Designing a nanobody against a Solanoideae zinc-binding domain protein

A tryptophan on one of the target's helices is the landmark of this site, its broad indole ring offering a binder a large surface to rest against. The target is a reverse transcriptase zinc-binding domain-containing protein from Solanoideae, possibly just one domain of it, and the binder is a nanobody. All structures and binding effects described here are computed, not measured.

Target sequence: MFTNNERSRARFTMWLQLHNRLQTTDRLQAWGMDVDQSCKLCKQQLESRDHIYVQCLFTQQVWERIMNWLTWQWNSTTTWDDHLTWCIIRAKGKSLNAQIFKMVYAELVYGIWIERNRRIFENKGRQSEEIAKEIAFTCNVRAPLRIKAKLQQLLF

Starting nanobody: QVQLQESGGGLVQAGGSLRLSCAASGSGFTINIMGWYRQAPGKEREQVAGITSGGRTNYADSVKGRFTISRDNDTVYLQMNSLKPEDTAVYYCAALAMDLDLFGLLTDYWGQGTQVTVSS

The two are predicted to dock like this:
């Protein structure tokens, strides 16, 4: 059984692998639904992995709000490779901040995916602030005791 | 896991009506699309009708105007009016659902099928 820390790291790694293999457009086509190729979050660019998780203004607003909550510096990146480099640097080691980053990253990536699907299938959307609030709440609920104590000192 | 249970099939005379039901059960999922496929003897399985969780519907051309799909929570209904002998097939309930235990992976689920026979 994974601890909350180990579960978050496992979710992060599994999620990255699964994300590259998801083909939701094909499944919509199999149901005879019109397939809109635009990003459902910002509606400004075509949907792609690099866009939805790195370049999308909506996703960047979620990151900015989360980094503000953690009192960490936010510097956006523009490519998937730069994004991965940033993630590796932040997640490296066993520090408290590295553990927090991995948990937050996993919840953020999952939250973006869920919101994208909600907009496609339910025709309902939430603002980036609401998504960030949900991520912060979930992190507070799921965090191991050491991390939870740190997060509880922060104001969202 | 999602389990789908169909009901409502049977024998009906041409011009008649039938109503199919499909109930989804299980835990750890969010259903995004539910609907119906059918397969006649010697033919490939074909999409009949689908409905999203937000209420958007789609129909095969061969059934437009005669069949109506509707949804009440995790149960989907197919009202089949003005039935023709060529509608004779095994009708399968199907769903596309997010498996919340598998990080939101979209997965297809199928029922066992129910026979619809339309006599001339």
């Amino acid at each position: 059984m994974f601890t909350n820390n180990e579960r978050s790291r496992a979710r992060f790694t599994m999620w990255l692998q699964l994300h590259n293999r998801l083909q939701t457009t094909d499944r919509l086509q199999a149901w005879g639904m019109d397939v809109d190729q635009s990003c459902k979050l910002c509606k400004q660019q075509l949907e792609s992995r690099d866009h939805i998780y790195v370049q999308c203004l909506f996703t960047q607003q979620v990151w900015e709000r989360i980094m503000n909550w953690l009192t960490w510096q936010w510097n956006s990146t523009t490519t998937w490779d730069d994004h991965l480099t940033w993630c590796i640097i932040r997640a490296k080691g066993k520090s408290l901040n590295a553990q927090i980053f991995k948990m937050v990253y996993a919840e953020l990536v999952y939250g973006i995916w869920i919101e994208r699907n909600r907009r496609i299938f339910e025709n309902k959307g939430r603002q980036s602030e609401e998504i960030a609030k949900e991520i912060a709440f979930t992190c507070n609920v799921r965090a191991p005791l050491r991390i939870k104590a740190k997060l509880q000192q922060l104001l969202f | 896991q999602v389990q789908l249970q169909e009901s409502g099939g049977g024998l009906v005379q041409a011009g008649g009506s039938l109503r199919l039901s499909c109930a989804a059960s299980g835990s750890g999922f969010t259903i995004n699309i539910m609907g119906w496929y059918r397969q006649a003897p010697g033919k490939e399985r074909e999409q009949v009708a689908g409905i999203t969780s937000g209420g958007r519907t789609n129909y095969a051309d061969s059934v437009k105007g005669r069949f109506t799909i509707s949804r009440d929570n995790d149960t989907v209904y197919l009202q089949m009016n003005s039935l023709k002998p060529e509608d004779t097939a095994v009708y399968y309930c199907a769903a596309l659902a997010m498996d919340l235990d598998l990080f939101g992976l979209l997965t297809d689920y199928w029922g066992q099928g129910t026979q619809v026979t339309v006599s001339s």

Residues are numbered sequentially along each chain, not by an antibody scheme. In the starting model, the binder's I33, Y37, Q47 and A94 surround that tryptophan, target W31. CDR2 lies along target G32, M33 and F121, while CDR3 reaches target R27, W113, I114 and N117. Each round edits the best binder so far, called the parent sequence, and is compared with it.

Round 1. What does N32R/A95W/L100T/G104Y do across CDR1 and CDR3?

Result: Predicted binding is essentially unchanged, and the parent sequence stays. R32 keeps the old contact with target F121 and adds a salt bridge to target E122. Y104 replaces a backbone hydrogen bond to target W113 with packing against target M14, W15, L18 and W113. W95 only grazes the target, and T100 makes no lasting contact. Meanwhile the binder's L96 loses target F121 and its M98 loses target I114, so gains and losses may cancel.

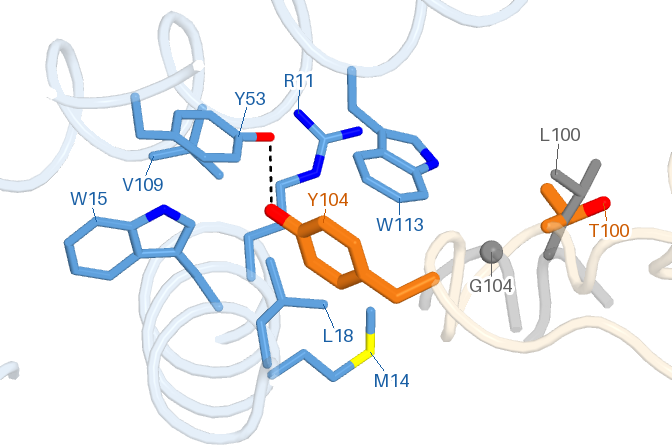
G104Y and L100T near target M14, W15, L18 and W113, with the old binder laid onto the new pose, old side chains gray, new ones orange and target residues blue. The close-ups each come from a single predicted structure, whose polar contacts are dashed; the text counts only contacts that most of the models share.

Round 2. How does T52R/L96I/F103Y/L106I fare in CDR2 and CDR3?

Result: It ranks lower and is dropped. In the parent sequence, T52, L96 and L106 all touch target F121, whereas F103 is peripheral. The variant has no reliable docked structure. Disturbing several neighbours of one aromatic ring could be costly, but no single edit can be blamed.

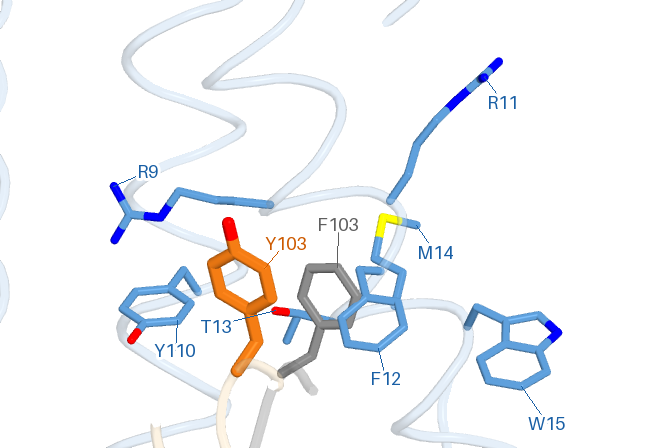
F103Y with target F12, W15 and Y110.

Round 3. What follows from S53N in CDR2?

Result: The ranking holds about level, and S53 is retained. Serine hydrogen-bonds to the backbone of target F121; asparagine instead rests against target E122. That hydrogen bond appears replaceable.

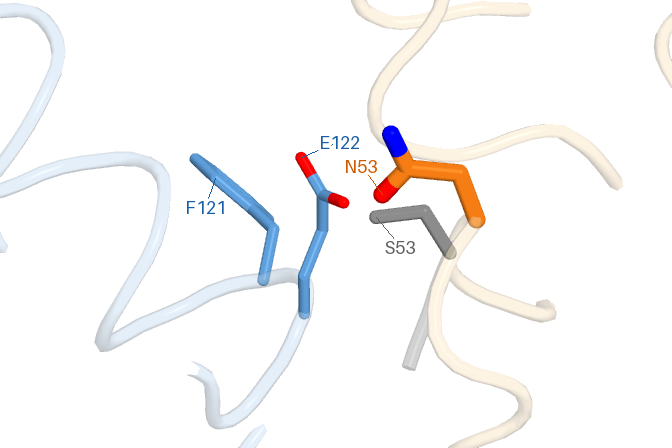
S53N beside target F121 and E122.

Round 4. Where does A95G/L96I/G104L/T107S, all within CDR3, leave the design?

Result: The set is predicted to weaken binding greatly and is discarded. Before the edits, L96 lies against target R27 and F121 and the backbone of G104 bonds to target W113, while A95 and T107 contribute little contact. Afterwards the binder cannot be placed with confidence. Moving a glycine and adding a branch near the backbone may reshape the loop, though that is conjecture.

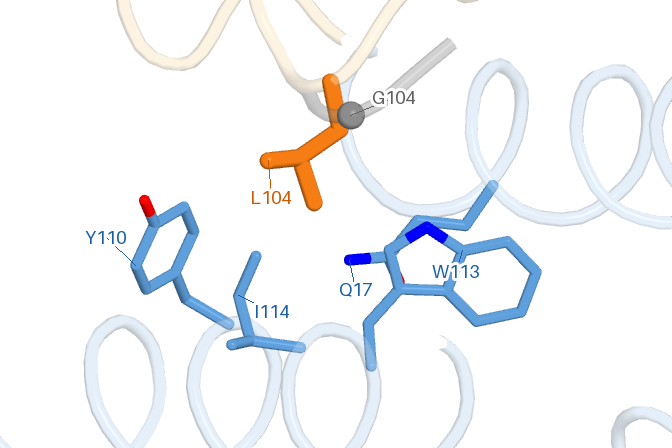
G104L with target Y110, W113 and I114.

Round 5. What is the effect of L106F in CDR3?

Result: Predicted binding stays much the same, so the parent sequence stands. Leucine touches target F121 and bonds through its backbone to target R27. Phenylalanine gives up that bond but spreads across target T24, W113, N117 and F121. There seems to be room for a ring, although filling it brings no net gain.

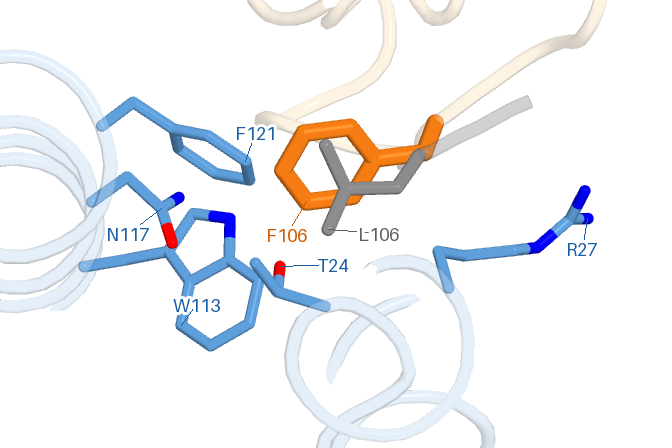
L106F among target T24, R27, W113, N117 and F121.

Round 6. How does N32G/R56P/L106V/D108Y, spanning all three CDRs, compare?

Result: It ranks far lower and is set aside. The original N32 and L106 touch target F121, R56 lies on target M33, and D108 pairs with target R27. No dependable pose emerges for their replacements. Shorter side chains and a proline's backbone restraint could each matter, but their effects cannot be separated.

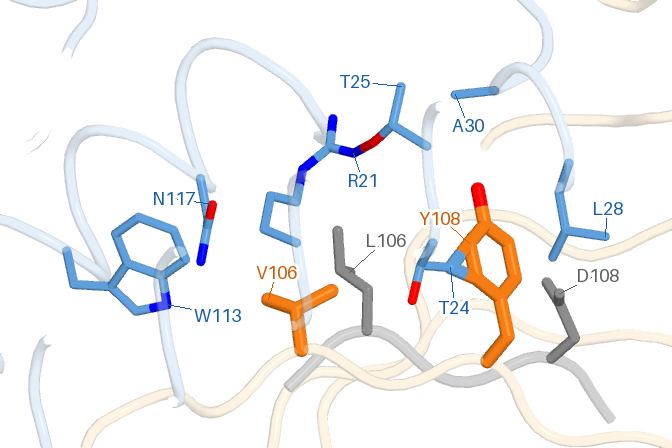
L106V and D108Y with target T24, L28, W113 and N117.

Round 7. What happens with T52G in CDR2?

Result: This edit is predicted to impair binding severely, and T52 stays. Threonine packs against target M33 and hydrogen-bonds to the backbone of target F121. Glycine has no side chain for either job, and the model no longer settles on a trustworthy pose. Threonine's compact mix of methyl and hydroxyl probably suits this spot, which would also fit the loss in round 2, where a long arginine is among the edits.

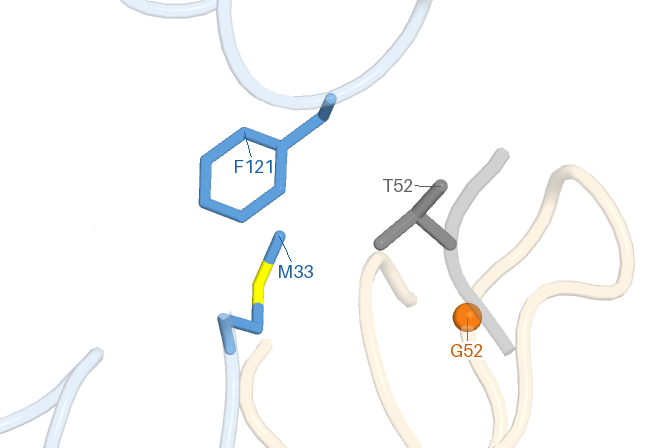
T52G next to target M33 and F121.

Round 8. What comes of D108S in CDR3?

Result: The variant ranks about even with the parent sequence and is not adopted. Aspartate forms a salt bridge with target R27, whereas serine merely brushes target W31. The charge pair appears dispensable, perhaps because water competes well for both partners.

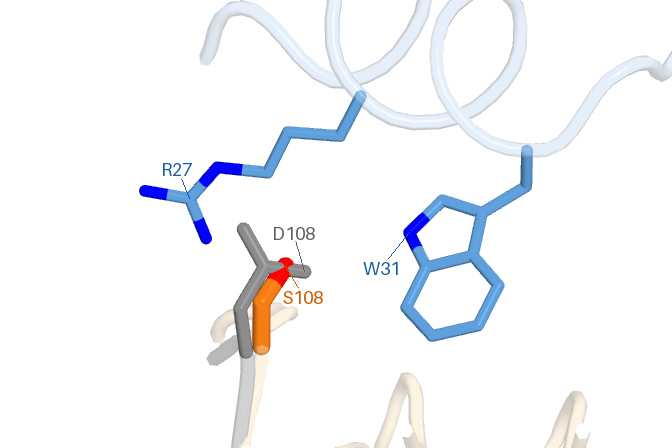
D108S near target R27 and W31.

Round 9. What does L102N/L105T/L106Y/T107G do to CDR3?

Result: The combination is predicted to strengthen binding and becomes the parent sequence. Y106 keeps leucine's contact with target F121, adds packing on target N20 and T24, and hydrogen-bonds to target T24 and N117. T105 reaches target N20, where L105 had no steady partner. G107 skims target R27, and position 102 stays clear of the target. Tyrosine plausibly suits a patch that mixes aromatic and polar groups, but the gain belongs to the set as a whole.

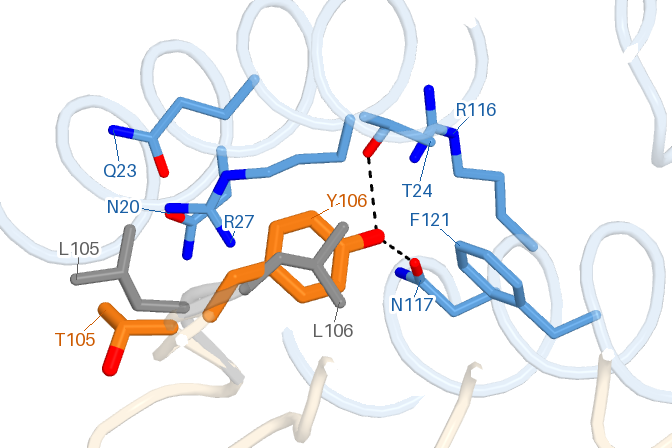
L106Y and L105T with target N20, T24, N117 and F121.

Round 10. How does Y106K in CDR3 perform?

Result: Predicted binding weakens sharply, so Y106 remains. Tyrosine's packing and hydrogen bonds disappear, and lysine brings a positive charge close to target R27. The binder shifts, with L96 leaving target F121 and M98 leaving target I114. Charge repulsion is a likely cause, since uncharged leucine and phenylalanine are both accommodated here.

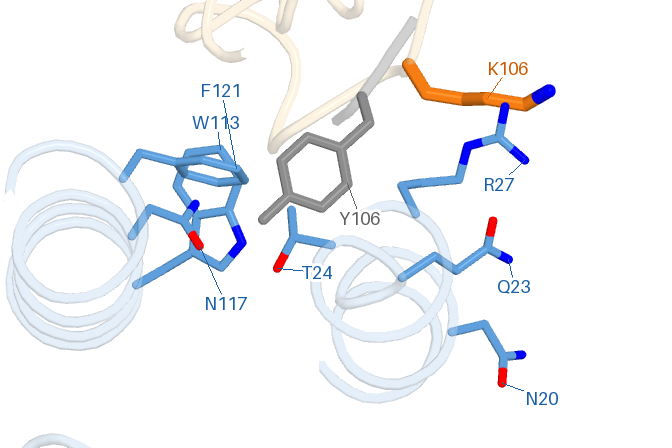
Y106K among target T24, R27, N117 and F121.

Round 11. What about G54N in CDR2?

Result: It ranks lower, and glycine is kept. G54 makes a backbone-to-backbone hydrogen bond with target F121. N54 loses it, instead bonding to target N123 and the backbone of target I120 and packing on target F121 and N123. The binder's L96 also loses target F121. Glycine may allow a close backbone approach that the added contacts cannot repay.

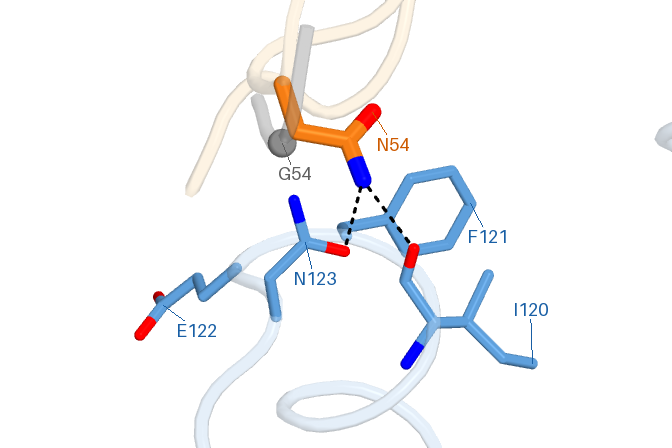
G54N beside target I120, F121 and N123.

Round 12. Where does Y106P in CDR3 rank?

Result: It ranks roughly alongside the parent sequence, which is retained. Proline lacks tyrosine's hydrogen bonds to target T24 and N117, but it packs against target T24 and R27 and restores a backbone bond to R27. Tyrosine's hydroxyl therefore seems inessential, which cautions against crediting it with the gain in round 9.

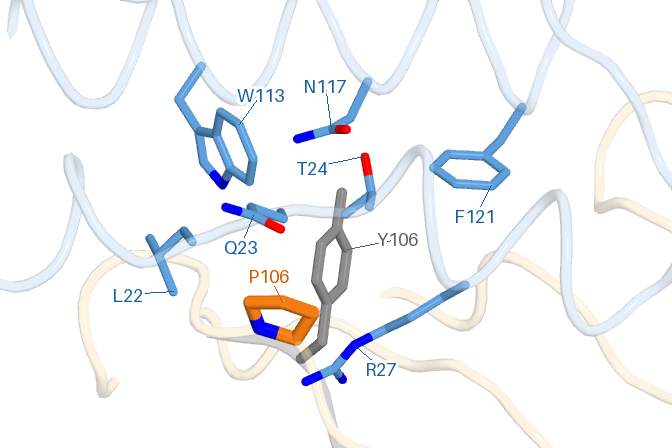
Y106P with target T24, R27, N117 and F121.

Round 13. What does N58S change in CDR2?

Result: The edit is predicted to improve binding greatly and is carried forward. Like the asparagine it replaces, serine hydrogen-bonds to the backbone of target W31 and packs against target G32 and M33. Elsewhere, the binder's Y106 picks up target Q23, while its CDR3 neighbours lose contacts with target N20. These changes do not explain so large a gain. Possibly the shorter side chain makes the same bond with less crowding.

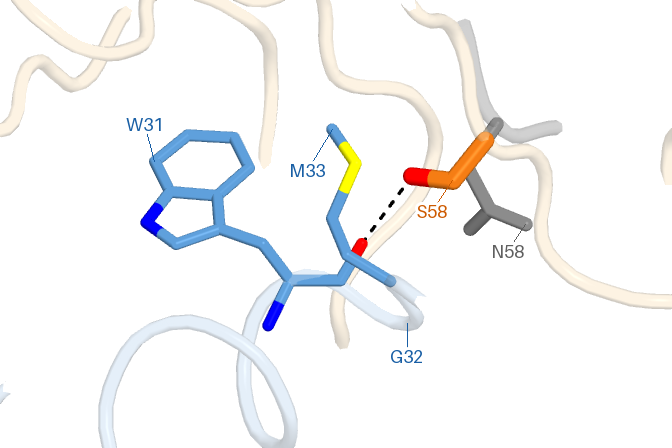
N58S against target W31, G32 and M33.

Round 14. How does L96V/F103Y/T105Y/Y106M in CDR3 turn out?

Result: It ranks much lower and is rejected. The pose moves, and M106 keeps none of tyrosine's contacts. V96 trades target F121 for target W31. Y103 leaves target F12 for target I114, N117 and E122, and Y105 lies on target Q23 and R27, whereas T105 touched target L16. The loop seems to adopt a less favorable arrangement, though the responsible edit is unknown.

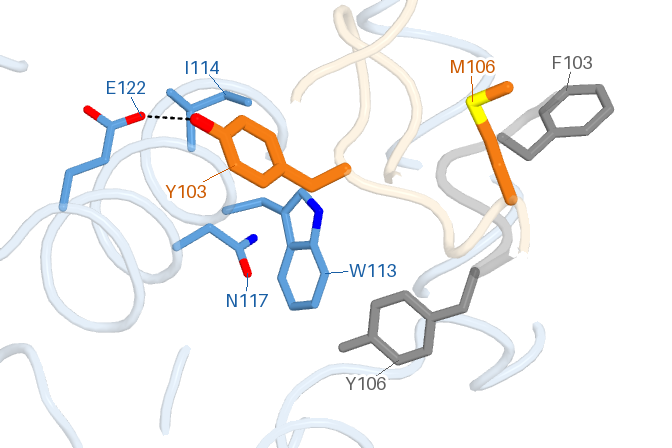
F103Y and Y106M with target W113, I114, N117 and E122, the old binder laid onto the new pose.

Round 15. What is the outcome of I33F/S53T/G104D/D108L across the three CDRs?

Result: A large loss of binding is predicted, and the parent sequence is unchanged. I33 normally touches both target W31 and F121, S53 bonds to the F121 backbone, G104 grazes the target, and D108 pairs with target R27. The variant yields no credible pose. Positions 53 and 108 each tolerated a different edit earlier, so crowding by F33 or the charge of D104 is suspect, but neither is tested alone.

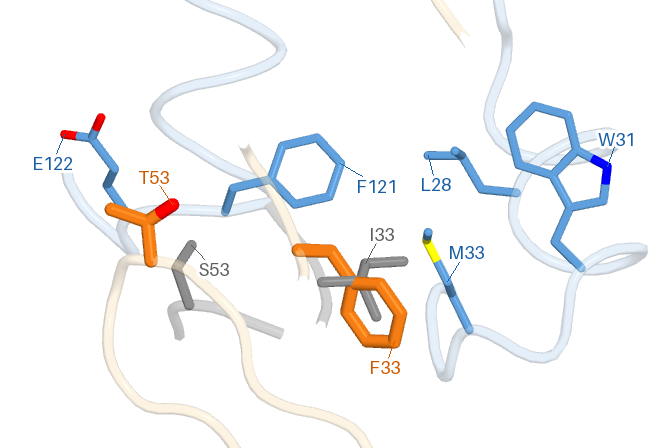
I33F and S53T near target W31, M33 and F121.

Round 16. What does G50K/S58I/F103G/T105R do in CDR2 and CDR3?

Result: These edits are predicted to impair binding heavily and are not kept. Where G50 hardly touched, K50 packs on target W31 and bonds to its backbone, but the pose shifts and framework residues Y37 and Q47 lose their packing on that ring. I58 retains only target G32, without serine's hydrogen bond. G103 and R105 lose target F12 and L16, respectively. Lysine may be displacing better partners of W31, although the other edits could contribute.

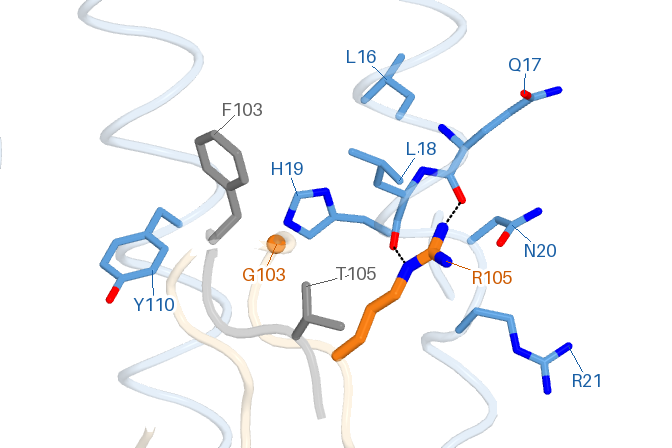
F103G and T105R with target L16, N20, R21 and Y110.

Round 17. What happens when N102L restores the starting residue in CDR3?

Result: The variant ranks lower, so N102 stays. Asparagine just grazes target F12 and leucine just grazes target L16, so direct contacts offer little explanation. A polar residue may suit a largely solvent-facing position or favor the loop's shape. This suggests that L102N contributes to the gain in round 9.

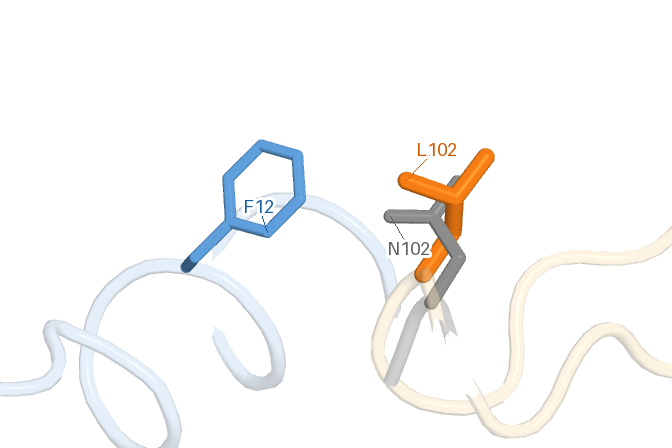
N102L near target F12.

The best design overall comes from round 13 and carries N58S/L102N/L105T/L106Y/T107G. It ranks far higher than the starting nanobody, and its interface is modelled with confidence.

Final nanobody: QVQLQESGGGLVQAGGSLRLSCAASGSGFTINIMGWYRQAPGKEREQVAGITSGGRTSYADSVKGRFTISRDNDTVYLQMNSLKPEDTAVYYCAALAMDLDNFGTYGDYWGQGTQVTVSS

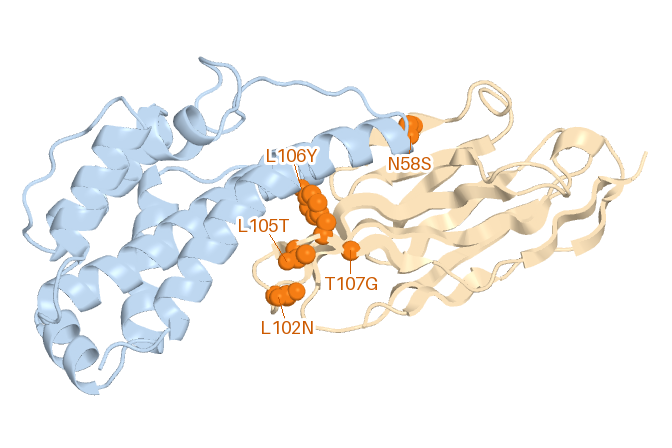
The whole final complex, with the target pale blue, the binder pale orange and side chains that differ from the start as orange spheres.

What does this target want from a binder? The predictions favor enclosing target W31 with the binder's I33, Y37, Q47 and A94, and meeting target F121 with N32, I33, L96 and Y106. Along target W31 to M33 and the F121 backbone, they favor small CDR2 residues: threonine at 52, glycine at 54 and, most clearly, serine at 58.

In CDR3, the predictions favor an uncharged residue at binder position 106 that can pack near target T24, with tyrosine and proline ranking alike. They prefer asparagine to leucine at 102, and the best model has M98 against target I114 and N117. Binder positions 53 and 108 appear more forgiving. The changes to avoid are removing the side chain at 52, enlarging 54 and placing a positive charge at 106 beside target R27. Extra contacts alone do not ensure stronger predicted binding, and combinations that rework several residues around target W31 and F121 tend to unsettle the pose.